# Designing a minibinder against a phage virion morphogenesis protein

The target is a phage virion morphogenesis protein from Hyphomicrobiales, possibly a single domain of it.

Target sequence: MSVVLSIDTSDLDEALVRLKPLIDPDLGQLVELLADTGEEQTRRRIETEKTAPDGTEWPENAEGTSILRKTGGNLLNSVASSSSGTTAEWGATWEYAHVHQFGAVIKPQTAKILAFKIGGKSVRAKKVVIPARPFVGLSRDNEREMVDVVTDFFGIGAAQ

Starting minibinder: QEDKEFGTTNPHIPLSGLKDKLKGLSDEEADEIIKNKLHLDVTVESYVSPDGSTVYNRLEVKQ

Co-folded model of the target and the binder:
Amino acid sequence: MSVVLSIDTSDLDEALVRLKPLIDPDLGQLVELLADTGEEQTRRRIETEKTAPDGTEWPENAEGTSILRKTGGNLLNSVASSSSGTTAEWGATWEYAHVHQFGAVIKPQTAKILAFKIGGKSVRAKKVVIPARPFVGLSRDNEREMVDVVTDFFGIGAAQ
Amino acid sequence: QEDKEFGTTNPHIPLSGLKDKLKGLSDEEADEIIKNKLHLDVTVESYVSPDGSTVYNRLEVKQ
């Protein structure tokens, strides 16, 4: 003979659904959301804000260098993100990405002078100085947005 | 050659609001969950590849 207890499981099922992400979070899903957020922050910085992570404005393009006209477009098109396990990555992959981030002084390698075009005009110079326009790093707003993604994921955000 | 780190950020994740979601548990049970299960460390590091062509952030989450 067996004894069967009838248990109303509807409230328990609801409680388990609410508790599972708290005690056993899907961190893979969380870092995927954070990667997407970081990618969007980076695109917005390059396309619209034009600010460094420390909040300072990027230097305006020097009139007369065609390389600077393409930097934003090529960099923006290279922005991507990925995630795996508990790791998220986002940034840009472009031949001159480091020049945008850190700046550079460009000198001729074998010739005595650089030759290039600005607005269709030929220009010759002994060097070209490119100021830094940092796009990787977290601003205060970026950090706050990431925190909001995490707290919303756990259901403690400012939903009310 | 390895990618070079050039920056680090450690966001503070405020998980104290989760205690309200633990209603129905004793205070001891809620404190145990918050202290032992719900702490979350987030680190963001910035990197550049050796050839300079990839500049990126890497975020790690550790529970």

Every structure and effect described here comes from a structure prediction model, and no binding was measured.

## Step 1: P11I, S53K and E60D

What do P11I, S53K and E60D do to the starting design? Together they improve predicted binding, and this variant becomes the parent, the design on which later steps are built and against which they are compared.

Binder Ile11 rests against target Glu143, as proline did, and Asp60 keeps the hydrogen bond to target Thr87. At binder loop position 53, serine's backbone hydrogen bond to target Trp94 gives way to lysine packing against target Glu95, a favorable pairing of charges. Binder Leu15 also reaches target Phe154. No single substitution can be given the credit.

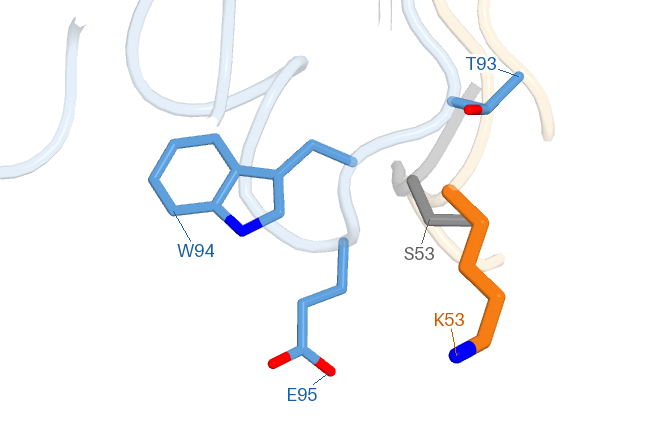
S53K beside target Thr93, Trp94 and Glu95, with the old side chain gray, the new one orange and the target's residues blue. In every panel, a dashed line is a polar contact in that particular model; the description keeps to bonds found in a majority of the models.

## Step 2: F6M and L15M

How does methionine fare in F6M and L15M? Predicted binding is sharply reduced, so the parent stays.

Phe6, in the binder's first strand, lies against target Gln101, Phe102 and Val136, whereas Met6 reaches only Phe102. Binder loop residue Leu15 covers target Phe154 and Ile156, but Met15 merely grazes Ile156. Methionine is hydrophobic too, so the loss may be a matter of shape at either site.

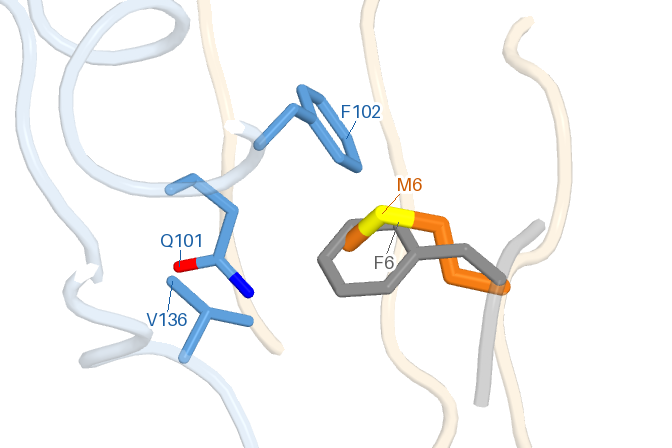
F6M with target Gln101, Phe102 and Val136.

## Step 3: I11M and L25M

What follows from I11M and L25M? Predicted binding is essentially unchanged, and neither is kept.

Binder Met11 still meets target Glu143 and adds Met146, while binder loop position 25 lets go of target Leu19. The gain and loss may cancel, or neither may matter much.

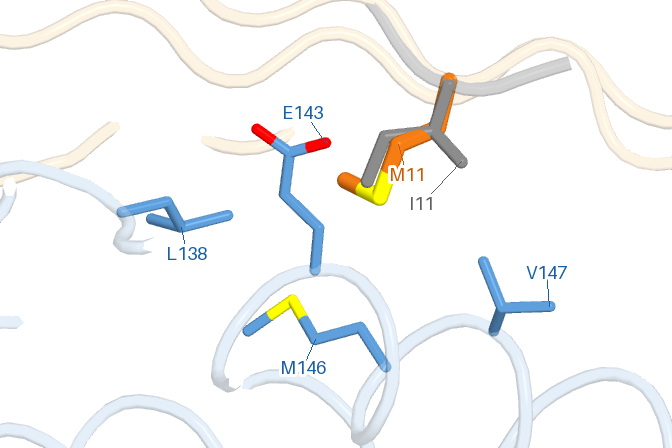
I11M among target Leu138, Glu143, Met146 and Val147.

## Step 4: F6T and L25V

What happens with the smaller side chains of F6T and L25V? The variant ranks lower and is set aside.

Binder Thr6 retains only target Phe102, and Val25 loses target Leu19. Since step 3 gives up that Leu19 contact at no apparent cost, replacing a broad ring with a small polar group at position 6 is the likelier cause.

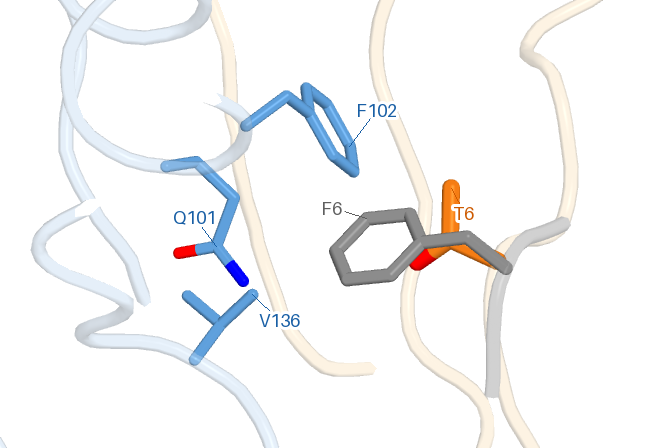
F6T next to target Gln101, Phe102 and Val136.

## Step 5: F6S, L22M and N57F

What is the combined effect of F6S, L22M and N57F? They are predicted to impair binding severely and are dropped.

Binder Ser6 has no lasting contact with the target, while Met22, in the binder's first helix, settles against target Leu19. In the binder's third strand, Asn57 hydrogen-bonds to the backbone of target Gly137. Phe57 keeps the backbone pairing with target Trp90 and spreads over Val136, Gly137 and Leu138, but its ring cannot make that side-chain bond. The extra packing apparently fails to offset the losses.

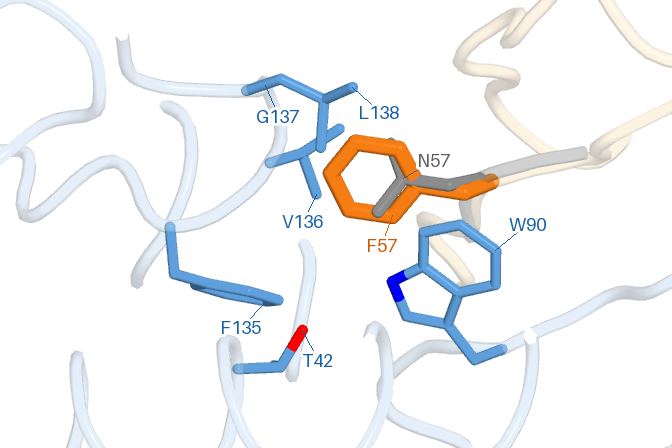
N57F near target Trp90, Val136, Gly137 and Leu138.

## Step 6: G52N and L59Y

How do G52N and L59Y compare with the parent? Predicted binding is reduced, and the parent is retained.

Binder Asn52 preserves the loop's backbone hydrogen bond to target His98 and adds packing there. Leu59, in the binder's third strand, sits against target Leu34, Trp90 and Met146. Tyr59 leaves Met146 but gains Val31, Ala35 and Ala88, with hydrogen bonds to the backbone of the first two. These richer contacts do not explain the decline, though a rigid ring may fit less comfortably than leucine.

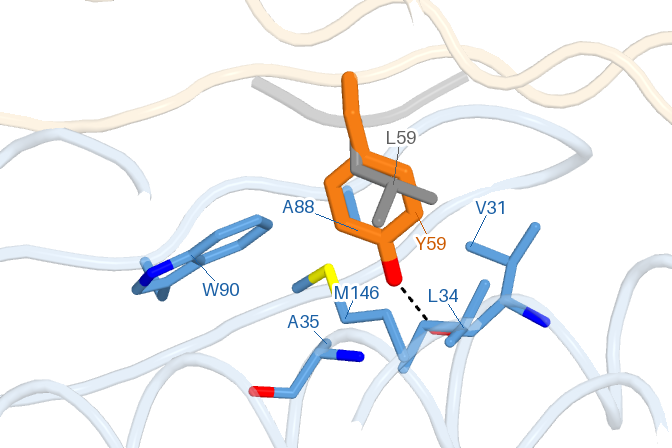
L59Y with target Val31, Leu34, Ala35, Ala88, Trp90 and Met146.

## Step 7: L38F and L59F

What comes of the two leucine replacements L38F and L59F? This pair is predicted to diminish binding and is not carried forward.

The binder shifts on the target. Its loop residue 38 moves from target Leu22 to Ile7, and Phe59 trades target Met146 for Val31 and Ala88. Binder Leu15 and Leu18 both lose target Phe154, and binder Asp3 comes close to the like-charged target Glu89. The added bulk may prevent the earlier seating.

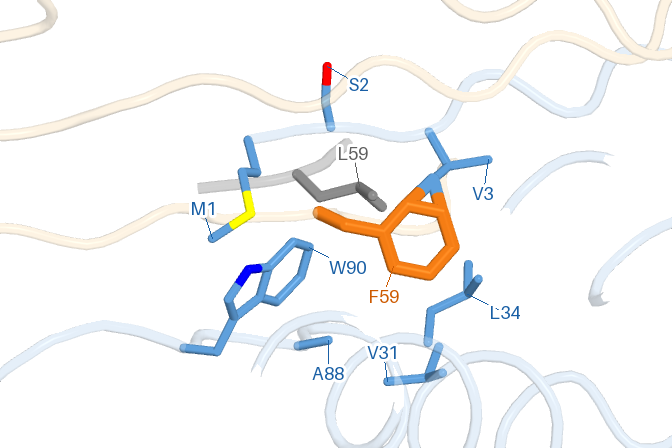
L59F with target Val31, Leu34, Ala88 and Trp90, and the target's N-terminal Met1, Ser2 and Val3.

## Step 8: F6M, I13L and Y56F

Where do F6M, I13L and Y56F leave the design? It ranks far lower, leaving the parent in place.

Binder Met6 again holds only target Phe102. In the same strand, Leu13 keeps target Val150 but loses Val147, and binder Leu15 and Leu18 come away from target Phe154. Binder Phe56 lies on target Glu89 just as tyrosine does, which points suspicion toward the thinner hydrophobic packing elsewhere.

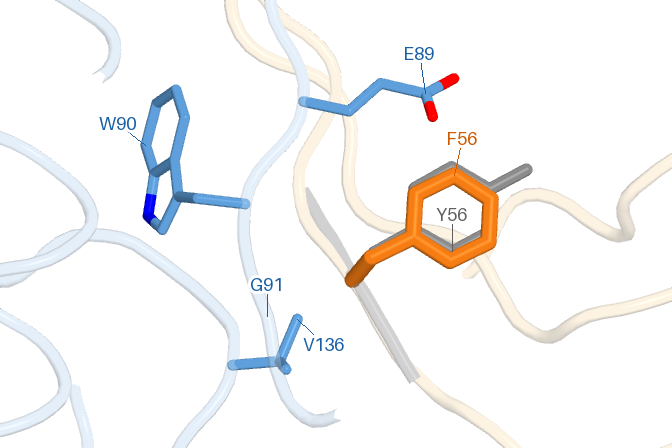
Y56F beside target Glu89, Trp90, Gly91 and Val136.

## Step 9: L15V, V48K and N57W

How does the interface respond to L15V, V48K and N57W? Predicted binding is greatly reduced, and all three are discarded.

The shorter binder Val15 loses target Phe154 and scarcely reaches Ile156. Lys48, in the binder's second strand, still meets target Phe102 but brings a charge to a nonpolar contact. Binder Trp57, like Phe57, gains packing while giving up the hydrogen bond to target Gly137. Any of these could contribute.

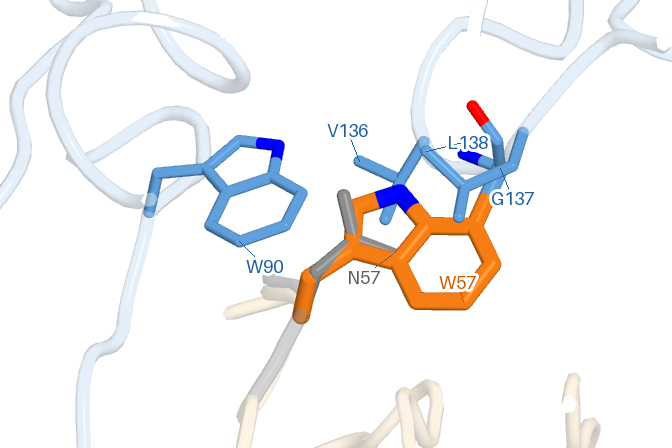
N57W against target Trp90, Val136, Gly137 and Leu138.

## Step 10: I33L and K37R

What do I33L and K37R do in the binder's second helix? They leave predicted binding about the same, so the parent continues.

Both original residues lean on target Ile23. Binder Leu33 largely withdraws from it, while Arg37 hydrogen-bonds to its backbone and reaches target Pro25. This region seems to accept modest rearrangement.

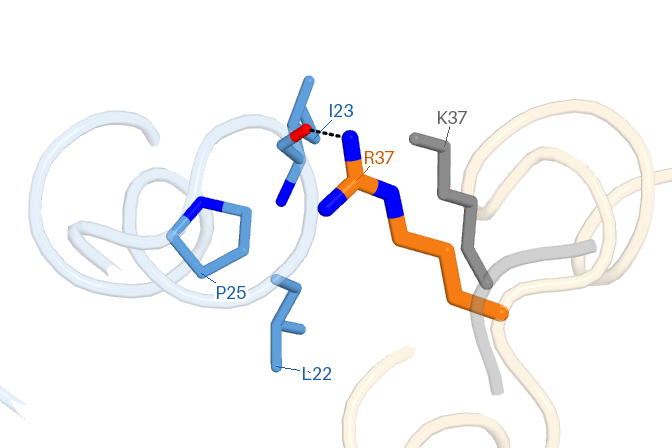
K37R near target Leu22, Ile23 and Pro25.

## Step 11: F6R, L15V and Y56W

What results from F6R, L15V and Y56W? The combination is predicted to diminish binding strongly and is rejected.

Binder Trp56 extends from target Glu89 across Trp90, Gly91 and Thr93. However, the charged binder Arg6 finds no stable partner, and Val15 again falls short of target Phe154. A larger ring on the third strand does not appear to replace those two hydrophobic contacts.

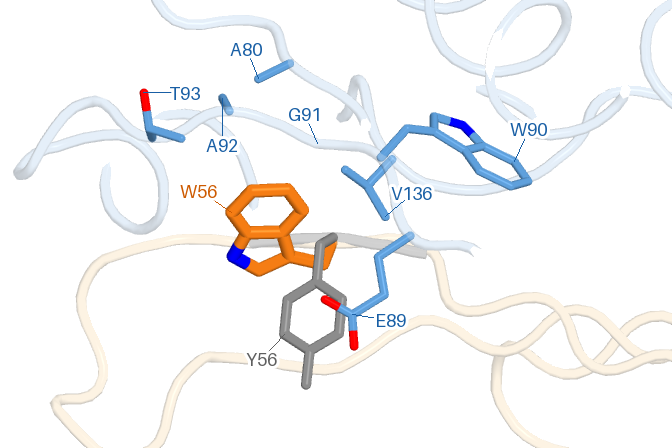
Y56W with target Glu89, Trp90, Gly91 and Thr93.

## Step 12: F6M and G17F

What happens when F6M is paired with G17F? Predicted binding is roughly unchanged, and the pair is not adopted.

Binder Met6 loses target Gln101 and Val136 as before. In the binder's first helix, Gly17 only brushes target Ile156, whereas Phe17 lies against Thr151 and Gly155. The new ring may compensate for Met6. Alternatively, Met6 may cost little, with its companion substitutions causing much of the decline in steps 2 and 8.

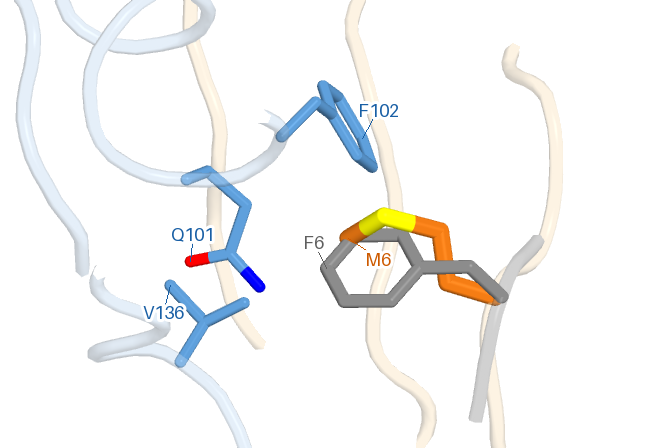
F6M beside target Gln101, Phe102 and Val136.

## Step 13: G52R and V61L

What is the effect of G52R and V61L? The variant ranks about level with the parent, which is kept.

Binder Arg52 loses the backbone hydrogen bond to target His98. Near the end of the third strand, Leu61 retains its pairing with target Thr86 and packing on Val31, and adds Leu27 and Leu30. There seems to be room for the longer side chain, though any benefit may be masked by the loss at position 52.

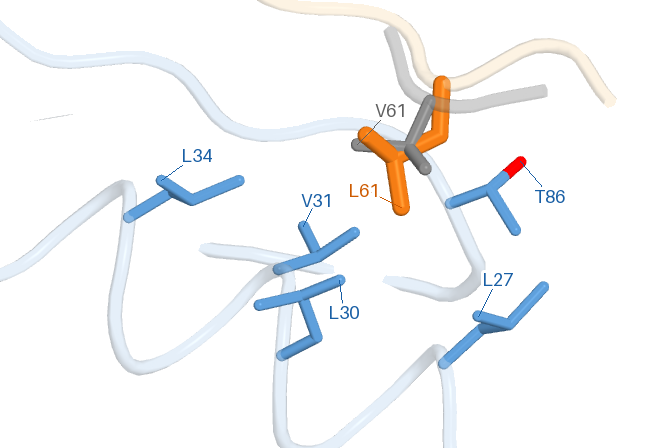
V61L among target Leu27, Leu30, Val31, Leu34 and Thr86.

## Step 14: L15F, L18H and L38Y

How do rings fare in L15F, L18H and L38Y? They are predicted to impair binding, so the leucines remain.

Binder Phe15 keeps target Ile156 but loses Phe154. Leu18, in the binder's first helix, bridges target Leu22, Phe154 and Ile156, while the more polar His18 engages only Ile156, partly through a hydrogen bond to its backbone. Binder Tyr38 adds target Ile23 to its Leu22 contact. Losing the two leucines' hold on Phe154 plausibly outweighs the gains.

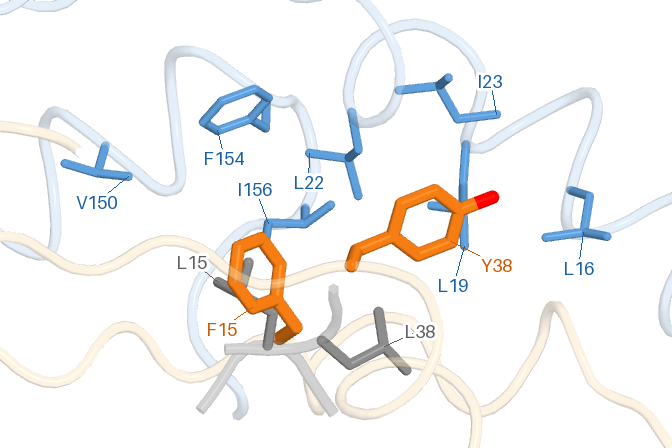
L38Y and L15F with target Leu22, Ile23, Phe154 and Ile156.

## Step 15: F6M, L59F and Q63H

How does a design with F6M, L59F and Q63H rank? It ranks much lower and goes no further.

Binder Met6 holds target Gln101 and Phe102 but misses Val136, and Phe59 repacks as in step 7. The binder's terminal Gln63 hydrogen-bonds to the backbone of target Leu22 and rests on Pro25, and His63 does neither. Step 13 loses those same contacts without a net penalty, so positions 6 and 59 are likelier suspects, especially as binder Leu15 and Leu18 again leave target Phe154.

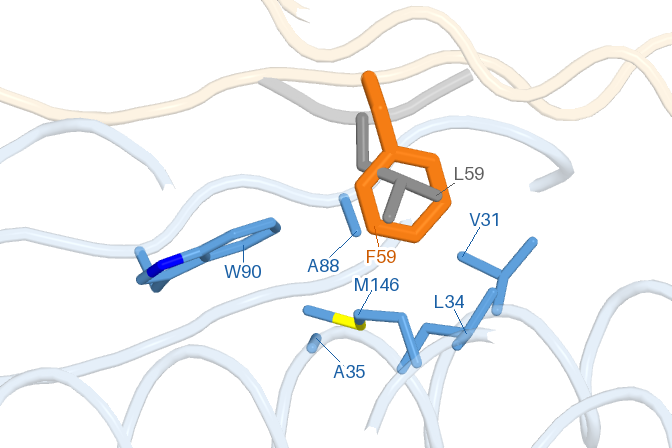
L59F among target Val31, Leu34, Ala35, Ala88, Trp90 and Met146.

## Step 16: K23A, L25R and L40S

What do K23A, L25R and L40S change? Predicted binding is reduced, and the parent carries on.

Binder position 23 loses a backbone hydrogen bond to target Arg18, and Arg25 leaves target Leu19. Both contacts also vanish in step 3 with little net effect. That suggests a cost at position 40, in the binder's second strand, where leucine packs against target Val150 and the small, polar serine makes no steady contact.

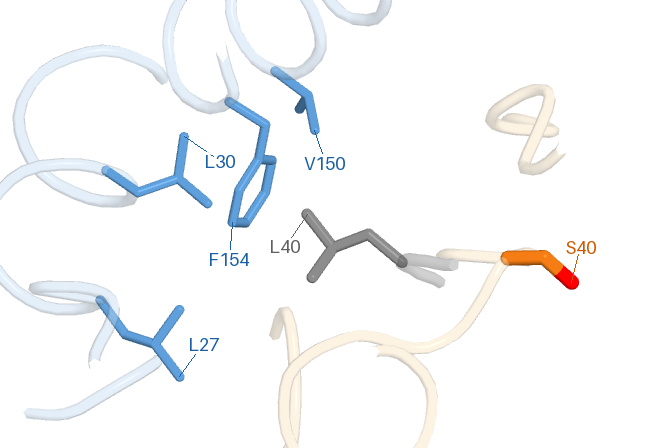
L40S near target Leu27, Leu30, Val150 and Phe154.

## Step 17: K37Y and R58F

What comes of replacing two positive charges through K37Y and R58F? The pair is predicted to boost binding, and both are carried forward.

Binder Tyr37 packs against target Ile23 as lysine did, and its ring may suit that nonpolar partner better. Binder Phe58 stays on target Thr87 but gives up arginine's salt bridge to Glu89, and Asp60 loses its hydrogen bond to Thr87. Further along, binder Gly52 and Lys53 gain backbone hydrogen bonds to target His98 and Trp94, and Thr54 bonds to Thr93. Closer pairing may help, although the first two bonds also appear in step 10 without a benefit, and the two substitutions cannot be separated.

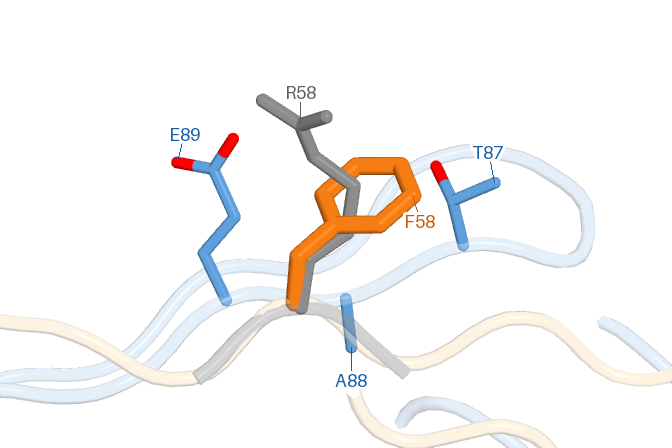
R58F beside target Thr87, Ala88 and Glu89.

## The resulting design

The best design overall comes from step 17 and carries P11I, K37Y, S53K, R58F and E60D. It ranks higher than the starting design, and its interface is predicted with confidence.

Final sequence: QEDKEFGTTNIHIPLSGLKDKLKGLSDEEADEIIKNYLHLDVTVESYVSPDGKTVYNFLDVKQ

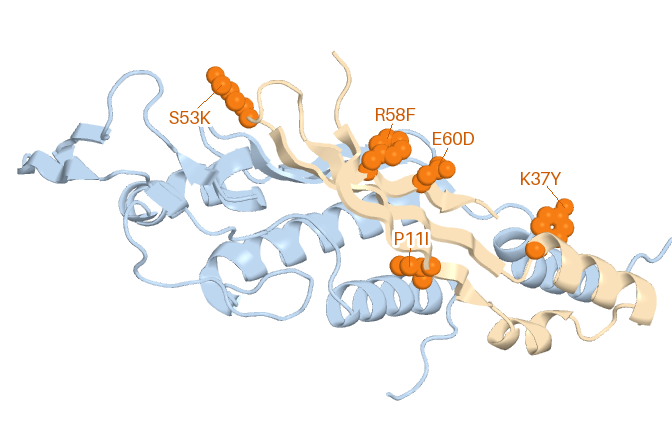
The whole final complex, with the target pale blue, the binder pale orange and the side chains that differ from the start as orange spheres.

## What this target wants from a binder

The predictions favor a binder strand paired along the target's own, with binder Val55, Asn57, Leu59 and Val61 making backbone hydrogen bonds to target Ala92, Trp90, Ala88 and Thr86. Position 57 does best with a small polar side chain that can bond to target Gly137. Positions 55, 59 and 61 carry aliphatic side chains that meet nonpolar target surfaces.

Hydrophobic packing supports this strand. The models favor phenylalanine at binder position 6 against target Gln101, Phe102 and Val136, with Val48 also on Phe102. They likewise favor binder Ile13 on target Val147 and Val150, and leucines at 15, 18 and 40 around target Phe154. The top design also has Tyr37 on target Ile23, Phe58 on Thr87 and Lys53 in a salt bridge with Glu95, while the salt bridge to Glu89 appears dispensable.

The predictions argue against small or charged residues at binder position 6, replacing Leu15, polar residues at 18 or 40, and aromatic rings at 38, 57 or 59, even when those rings add contacts. Because every step combines substitutions, each of these preferences remains an inference.